Substitutions in an antibody Fv modelled against a type II toxin-antitoxin system RelE/ParE family toxin

Target, from Alphaproteobacteria (possibly one domain of the toxin): MAKSRLEWREAARADLLAIVDYISDDNPDAALALLDDVEAKATQLVDNPKMYQAGRVAGTREMLVRKSYIVVYAEDARAVTILRVLHAAQMWPR

Starting Fv, numbered sequentially along each chain: VH: QVQLVESGAEVKKPGSSVKVSCKASGGYLELLTLSWVRQAPGQGPEWMGGIIPFLGELKYAPKFQGRVTITADDFAGTVYMELSSLRSEDTAMYYCAKFRYISGSLNNSVWGKGTTVTVSS VL: QSVLTQPPSVSAAPGQKVTISCSGSSSNIRADGVSWYQQLPGTAPKLLIYDNSKRPSGIPDRFSGSKSGTSATLGITGLQTGDEADYYCGTRYENIILGIVFGGGTKLTVL

Predicted starting complex, target first:
Amino acid sequence: MAKSRLEWREAARADLLAIVDYISDDNPDAALALLDDVEAKATQLVDNPKMYQAGRVAGTREMLVRKSYIVVYAEDARAVTILRVLHAAQMWPR
Amino acid sequence: QVQLVESGAEVKKPGSSVKVSCKASGGYLELLTLSWVRQAPGQGPEWMGGIIPFLGELKYAPKFQGRVTITADDFAGTVYMELSSLRSEDTAMYYCAKFRYISGSLNNSVWGKGTTVTVSS
Amino acid sequence: QSVLTQPPSVSAAPGQKVTISCSGSSSNIRADGVSWYQQLPGTAPKLLIYDNSKRPSGIPDRFSGSKSGTSATLGITGLQTGDEADYYCGTRYENIILGIVFGGGTKLTVL
């Protein structure tokens, strides 16, 4: 079978950009570390797409990154799709 | 704080090309959203294109599509903009600018001092 | 032929209030956050307002912004001679995360 791809929805790319941009003004080292951690953990999902528990929204799963960030994703036979990247205190999906 | 410094002013002939550099310091180039914005005399600013290295994002405004090339050199901490097939209308101040993406709004929070490109016979 | 339309000039006396309008469309101003920039002579533009009404640190509260429908407005109260500048509105270019469209600019004269 073809291996799943890792895909990022435009909203997730915008989320990540906003988070990295916000942190990097005051703490570029922390921003880089967060980015590296998000990318590494998202890449692991290709091999283990059901690794994390079901999320708040049906059909999604939630991956915690650095205690404070949640990566919301979905998976199917074709791909792991990153849907959102949220700060844990953010109100979502609402 | 990130600082942006463009390369020096240039005078070019019609039909030639110009390559302007923007050195970024005080941060990691990989993390920066960088754009090129130009401003002709007496005119408003005009976004030409930009790059977000860590997202692999590279976009050009339709007006400049096919004539502008933006590249980044992570080791040098430098972004380049090359504009080809120059015309007199390309005479302008060229700025390197850092975008901020806050609350769904895109804005340029840090600007270089700008560099003049003059296109004349 | 700017996508975002601004009056070419406005003027008012020191201490007075002025507003500068920015007219766009449903695909830009209605859909996206509006930013405002001040450009003093011989300098690069400086951000005054982002996300319609928010001020960056260091921008005094006599600068305000608002948006209604496809129009945005910059308000400046307590005008000072140092406010004499060109003012530009800006909004996101299409639905991509990179890019900005600027208005044609408004020259503010303080008399």

All structures and binding effects below, however plausible, were computed rather than measured.

1. Heavy-chain Y28K was combined with light-chain R30G. Y28 lay against target P28, D29 and L32 and hydrogen-bonded to D29, while R30 made no lasting contact. Were the pair adopted, the target would be expected to be held more weakly, so the starting design remained the baseline. K28 kept P28 and L32 and formed a salt bridge with D29, but heavy-chain K98 lost its bridge to target D25. A flexible lysine may have covered this patch less well than a ring.

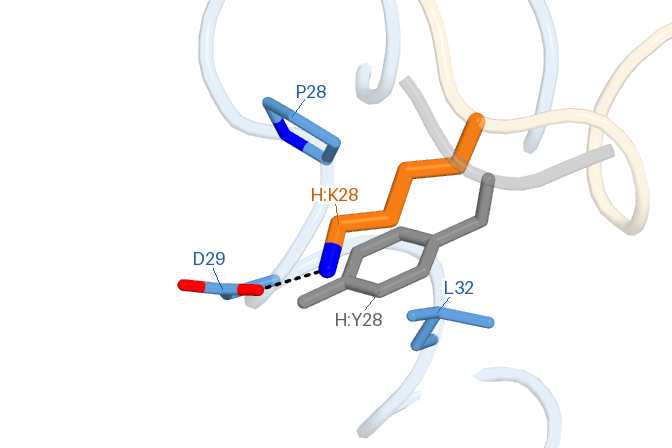
Heavy-chain Y28K beside target P28, D29 and L32, with old side chains gray, new ones orange and target residues blue. Here and below, any dashes link polar atoms that lie close in one sampled model; only those that persist from model to model count as bonds in the text.

2. The candidate carried heavy-chain Y28R/L31G/T33A/R100K. Besides the Y28 contacts, L31 rested on target V20 and L32, T33 grazed L17, and R100 bridged D21 and D25. Predicted affinity was reduced. R28 and K100 retained only salt bridges, to target D29 and D25 respectively, and G31 merely skimmed the surface. Although A33 settled against target L17, the loss of nonpolar contact elsewhere probably outweighed this.

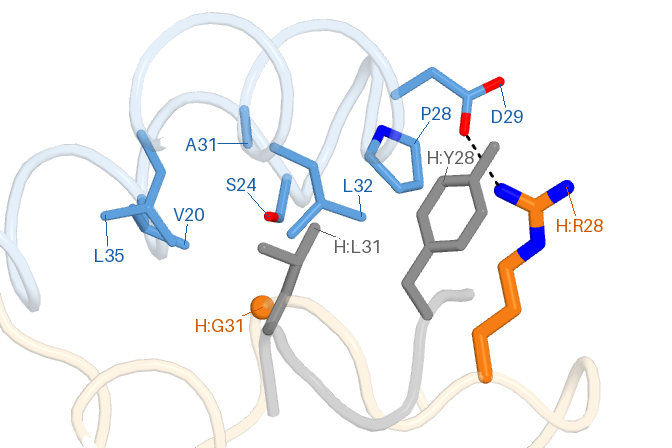
Heavy-chain L31G and Y28R near target V20, P28, D29 and L32.

3. Heavy-chain Y28F/Y101M replaced the tyrosine bonded to target D29 and another that covered A14, L17 and A18. Set against the baseline, the modelled affinity came out behind. F28 kept target P28 and L32 but had no hydroxyl for D29. M101 preserved a backbone hydrogen bond to target D21 and contact with L17, but left both alanines. Either loss could have been responsible.

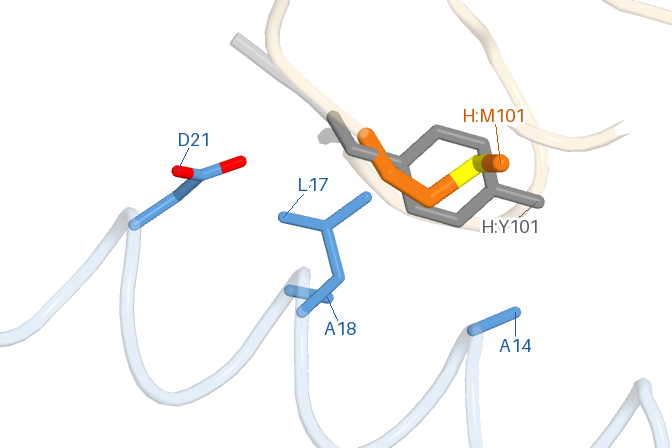
Heavy-chain Y101M with target A14, L17, A18 and D21.

4. Heavy-chain Y28R/T33R altered the residue spanning target P28, D29 and L32 and the one bordering L17. The computed interaction kept roughly the strength of the baseline, which was retained. R28 bridged target D29 but left L32, while R33 lay along L17 and bridged D21. Gains at position 33 may have offset losses at 28.

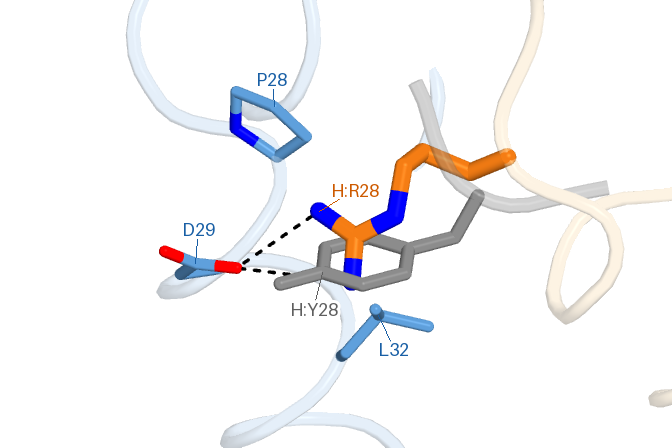
Heavy-chain Y28R with target P28, D29 and L32.

5. Heavy-chain R100W/Y101K exchanged the arginine paired with target D21 and D25 and the tyrosine over A14, L17 and A18. The effect was to reduce predicted binding sharply. No reliable complex was obtained, so new contacts could not be assigned. Removing a positive charge from an acidic patch while placing one over nonpolar residues plausibly mismatched both sites.

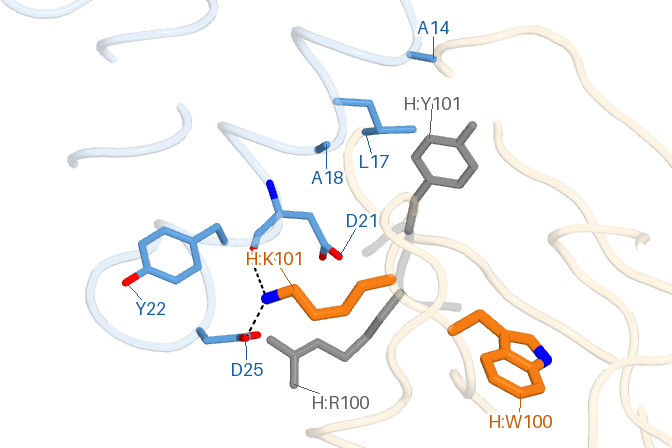
Heavy-chain Y101K and R100W near target A14, L17, A18, D21 and D25.

6. Heavy-chain E57Q/F99K/R100N was combined with light-chain I97N. E57 formed a salt bridge with target R13, and R100 with D21 and D25; F99 and I97 made only glancing contacts. The variant showed far poorer modelled binding. Its placement was uncertain, but neutral amides could not have sustained the salt bridges, which may explain the decline.

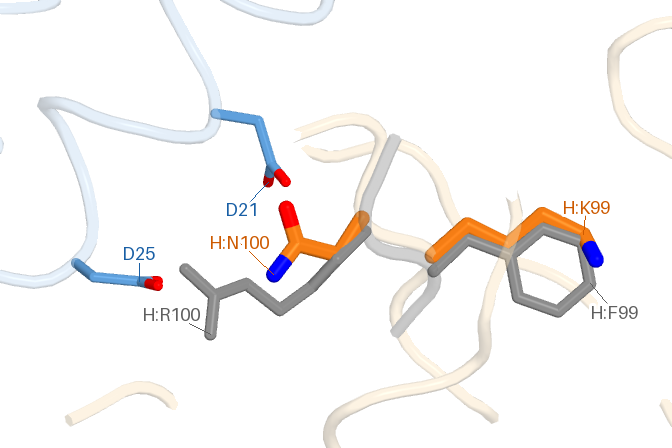
Heavy-chain R100N and F99K, laid onto the baseline pose, near target D21 and D25.

7. Heavy-chain E30V/T33V changed two marginal residues, E30 near target L32 and L35 and T33 near L17. With these substitutions, the target was predicted to be held more tightly, and the candidate became the baseline. Both valines still touched only lightly, heavy-chain L31 gained target A31, and heavy-chain K98 lost D25. The contacts explained little, though shedding a carboxylate and a hydroxyl beside leucines may have eased burial of the surface.

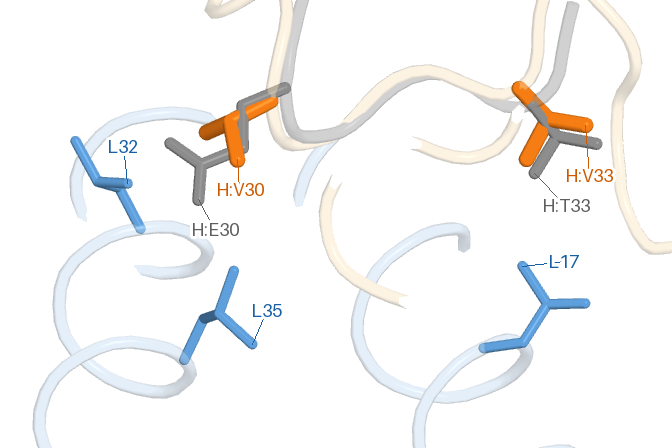
Heavy-chain E30V and T33V with target L17, L32 and L35.

8. The candidate carried heavy-chain Y28V/F54M/L55K/F99W. Y28 covered target P28, D29 and L32, F54 sat among L16, L17, V20 and L35, L55 contacted R13, and F99 brushed D21. Expected affinity was greatly reduced. No dependable binding geometry emerged. Losing the rings at 28 and 54 and putting lysine beside target R13 were all possible causes.

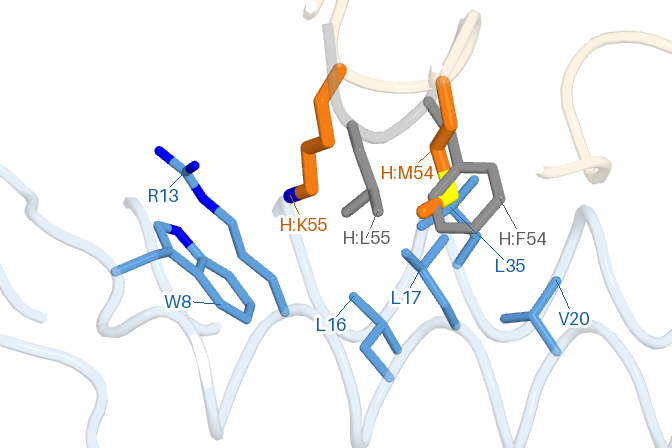
Heavy-chain F54M and L55K near target R13, L16, L17, V20 and L35.

9. Heavy-chain L31E/I52R replaced a leucine nestled against target V20, P28, A31 and L32 and an isoleucine at the edge of L17. The predicted affinity came out far behind the baseline. The complex could not be modelled with confidence. Both substitutions brought charge to a nonpolar surface, where giving up bound water would probably be costly.

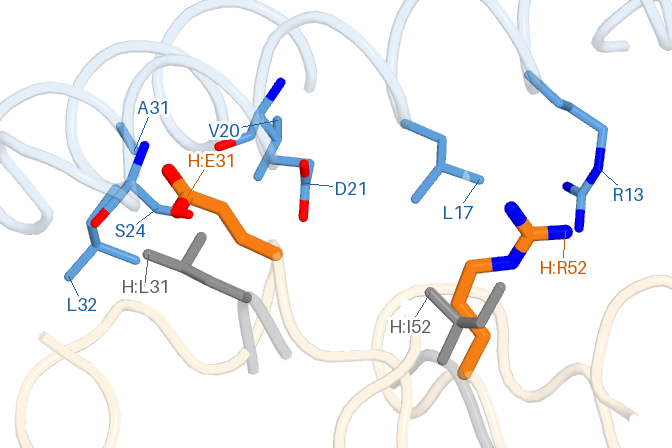
Heavy-chain L31E and I52R, laid onto the baseline pose, near target L17, V20, A31 and L32.

10. Heavy-chain L55F was paired with light-chain I97L. L55 touched target R13 and hydrogen-bonded to it through the backbone, while I97 scarcely reached E10. The modelled interaction gained strength over the baseline, and both substitutions were carried forward. F55 lost the hydrogen bond but spanned target W8, R13 and L17, and L97 met R13, A14 and L17. Heavy-chain F54 exchanged target L17 and V20 for E39. Broader nonpolar coverage probably helped, although the two contributions were not separated.

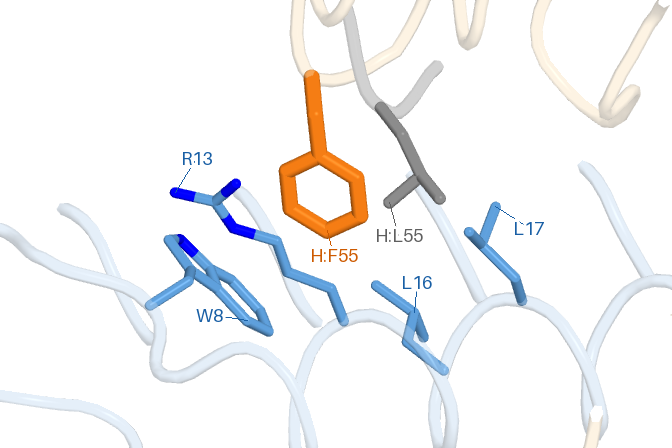
Heavy-chain L55F with target W8, R13, L16 and L17.

11. Heavy-chain S103G/N107T altered two CDR-H3 residues without persistent target contacts. The substitutions left predicted binding essentially as it was and were not kept. Neither new residue engaged the target, consistent with tolerance of small changes away from the interface.

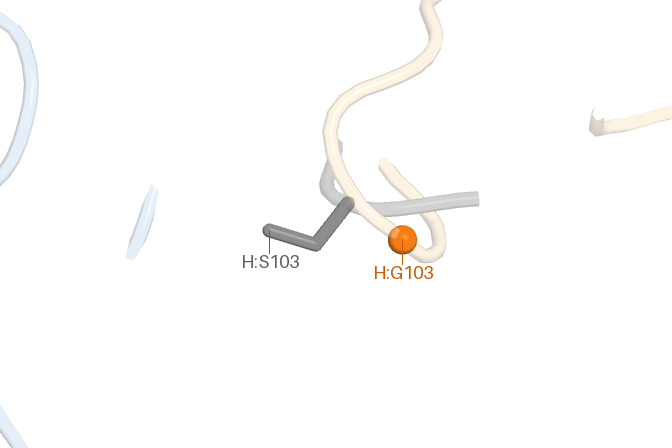
Heavy-chain S103G, with no target residue close enough to be drawn.

12. Heavy-chain F54S/F55G/R100H was combined with light-chain L97V. The phenylalanines together covered target W8, R13, L16, L17, L35 and E39, R100 bridged D21, and L97 contacted R13, A14 and L17. The variant showed much poorer computed binding. No trustworthy arrangement was found, perhaps because both CDR-H2 rings were removed along with a dependable positive charge.

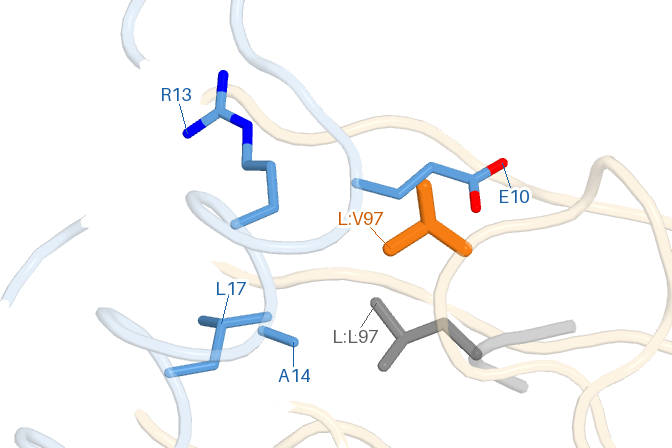
Light-chain L97V with target E10, R13, A14 and L17.

13. The candidate carried heavy-chain V30S/F54I/I102Y/N108L. V30 now rested on target L35, F54 on L16, L35 and E39, and I102 grazed A18; N108 had no stable partner. Were these adopted, the target would be expected to be held more weakly. S30 left target L35, and I54 kept it but traded L16 and E39 for L17 and V20, while Y102 and L108 added little. Smaller side chains at 30 and 54 may have filled this region less well.

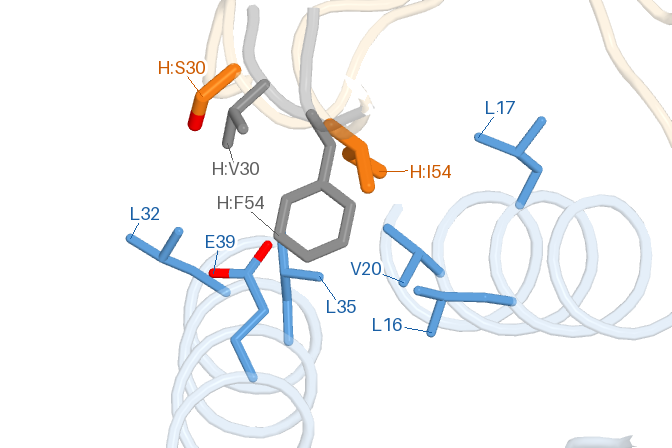
Heavy-chain F54I and V30S near target L16, L17, V20, L32, L35 and E39.

14. Heavy-chain F55L/E57F restored leucine at the position covering target W8, R13 and L17 and replaced the glutamate paired with R13. Modelled affinity was greatly reduced. L55 retained only target R13, which F57 hardly reached. Since leucine had been tolerated in earlier baselines, the lost salt bridge probably added to the cost of the lost ring.

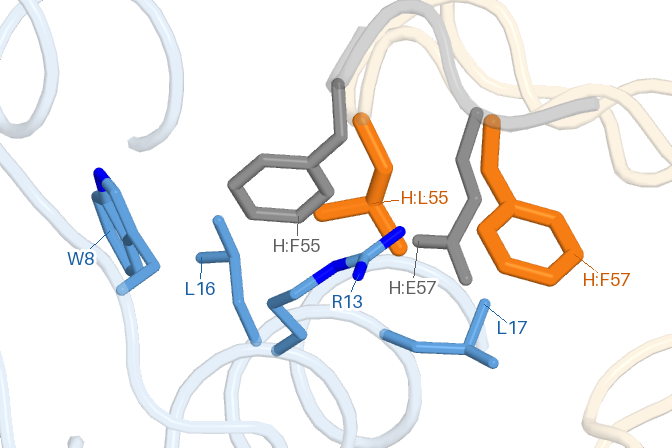
Heavy-chain F55L and E57F with target W8, R13, L16 and L17.

15. Heavy-chain Y28A/V33M changed the tyrosine on target P28, D29 and L32 and the valine now resting on L17. Against the baseline, the computed affinity came out far behind. A28 reached only target L32, whereas M33 kept L17. Truncating the tyrosine was the likelier cause, though crowding by methionine was not excluded.

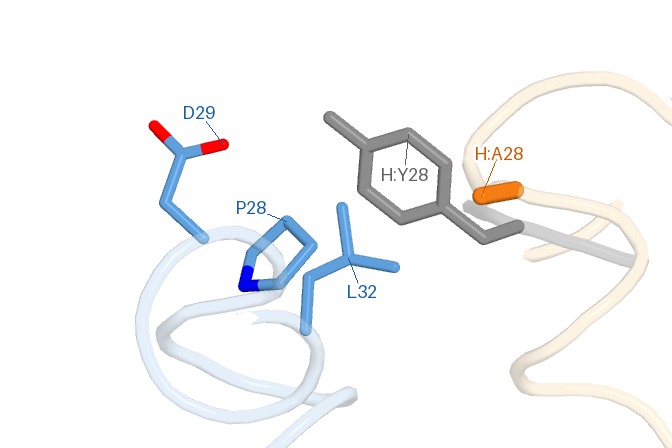
Heavy-chain Y28A with target P28, D29 and L32.

16. Heavy-chain Y28R/F54N replaced the aromatic residues on target P28, D29 and L32 and on L16, L35 and E39. The predicted interaction lost much of the baseline's strength. R28 touched only target L32, without bridging D29. N54 kept target L35 and hydrogen-bonded to E39 but left L16. The new polar bond apparently could not compensate for the lost ring contacts.

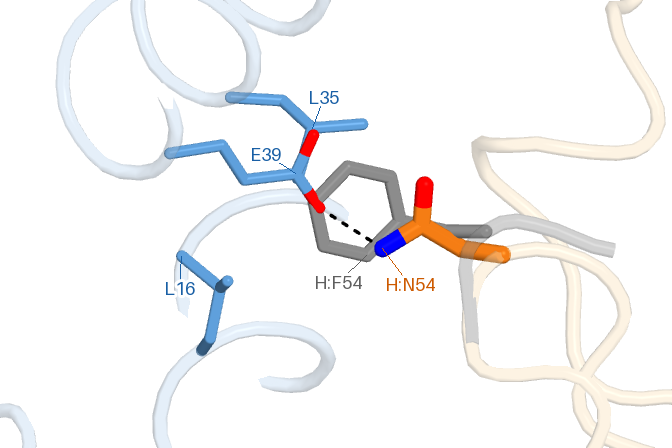
Heavy-chain F54N with target L16, L35 and E39.

17. Heavy-chain F99I was combined with light-chain A31D/I96N/L97N. L97 lay against target R13, A14 and L17, I96 brushed E10, and the other two made no lasting contact. The effect was to boost predicted binding, and the candidate became the baseline. N97 contacted target E10 instead, heavy-chain Y101 regained L17, and the remaining new residues stayed clear of the target. These contacts did not clearly explain the gain, although polar residues may have suited this charged edge.

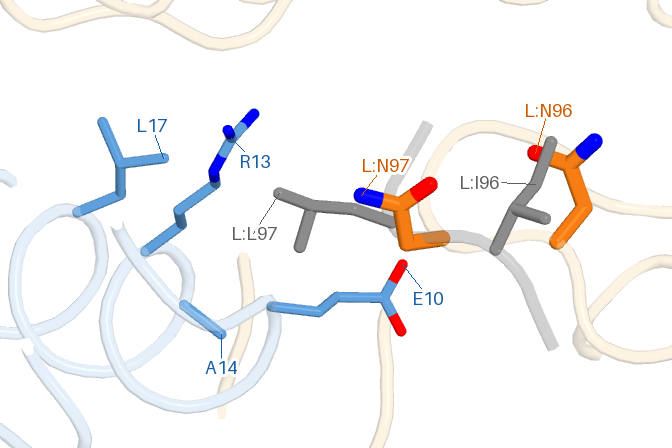
Light-chain L97N and I96N near target E10, R13, A14 and L17.

18. Heavy-chain V30F/V33W/F55W was combined with light-chain R92K. V30 touched target L35, V33 touched L17, and F55 covered W8, R13 and L17; R92 had no regular contact. The variant showed far poorer predicted binding. F30 kept target L35, W33 added R13, and W55 traded L17 for L16, while heavy-chain Y101 lost L17. Enlarging these side chains together may have overcrowded the interface.

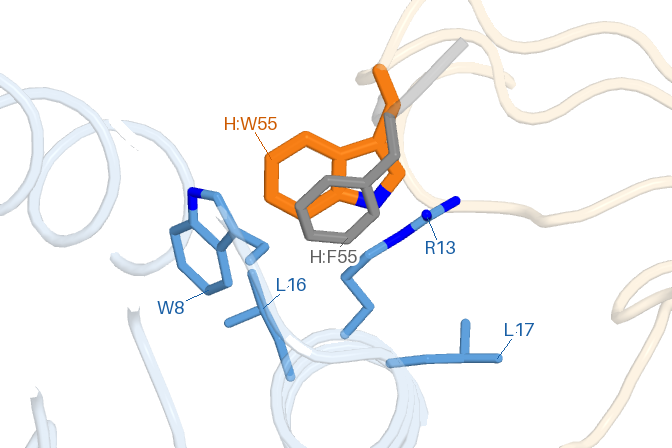
Heavy-chain F55W with target W8, R13, L16 and L17.

Candidate 17 was the best design overall, with a confidently modelled interface and much stronger predicted binding than the start. It carried heavy-chain E30V/T33V/L55F/F99I and light-chain A31D/I96N/I97N.

Final Fv: VH: QVQLVESGAEVKKPGSSVKVSCKASGGYLVLLVLSWVRQAPGQGPEWMGGIIPFFGELKYAPKFQGRVTITADDFAGTVYMELSSLRSEDTAMYYCAKIRYISGSLNNSVWGKGTTVTVSS VL: QSVLTQPPSVSAAPGQKVTISCSGSSSNIRDDGVSWYQQLPGTAPKLLIYDNSKRPSGIPDRFSGSKSGTSATLGITGLQTGDEADYYCGTRYENNNLGIVFGGGTKLTVL

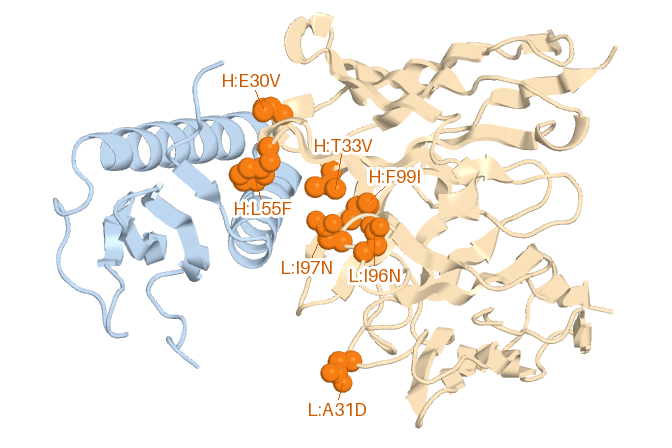
The final complex, with the target pale blue, the binder pale orange and side chains that differ from the start as orange spheres.

Because substitutions were always made in groups, preferences at single positions remained inferences. Overall, the predictions favored nonpolar coverage of the target's helical surface, mainly by the heavy chain. They favored heavy-chain Y28, with a ring for target P28 and L32 and a hydroxyl for D29, and heavy-chain L31 against target V20, A31, L32 and L35. Phenylalanine suited heavy-chain positions 54 and 55, reaching target W8, R13, L16, L17 and L35. Compact hydrophobic residues suited heavy-chain positions 30, 33 and 52, with Y101 covering target A14 and L17.

Around this core, the predictions favored complementary charges, with heavy-chain E57, K59 and K98 bridging target R13, E10 and D21 respectively in the final model. Heavy-chain R100 was absent from the final model's main contacts, but every candidate replacing it fell behind. Light-chain positions 96 and 97 accepted asparagine. The predictions disfavored shrinking the aromatic contacts, introducing charge at heavy-chain positions 31 and 52 together, removing the partner of target R13, and enlarging several interface residues at once.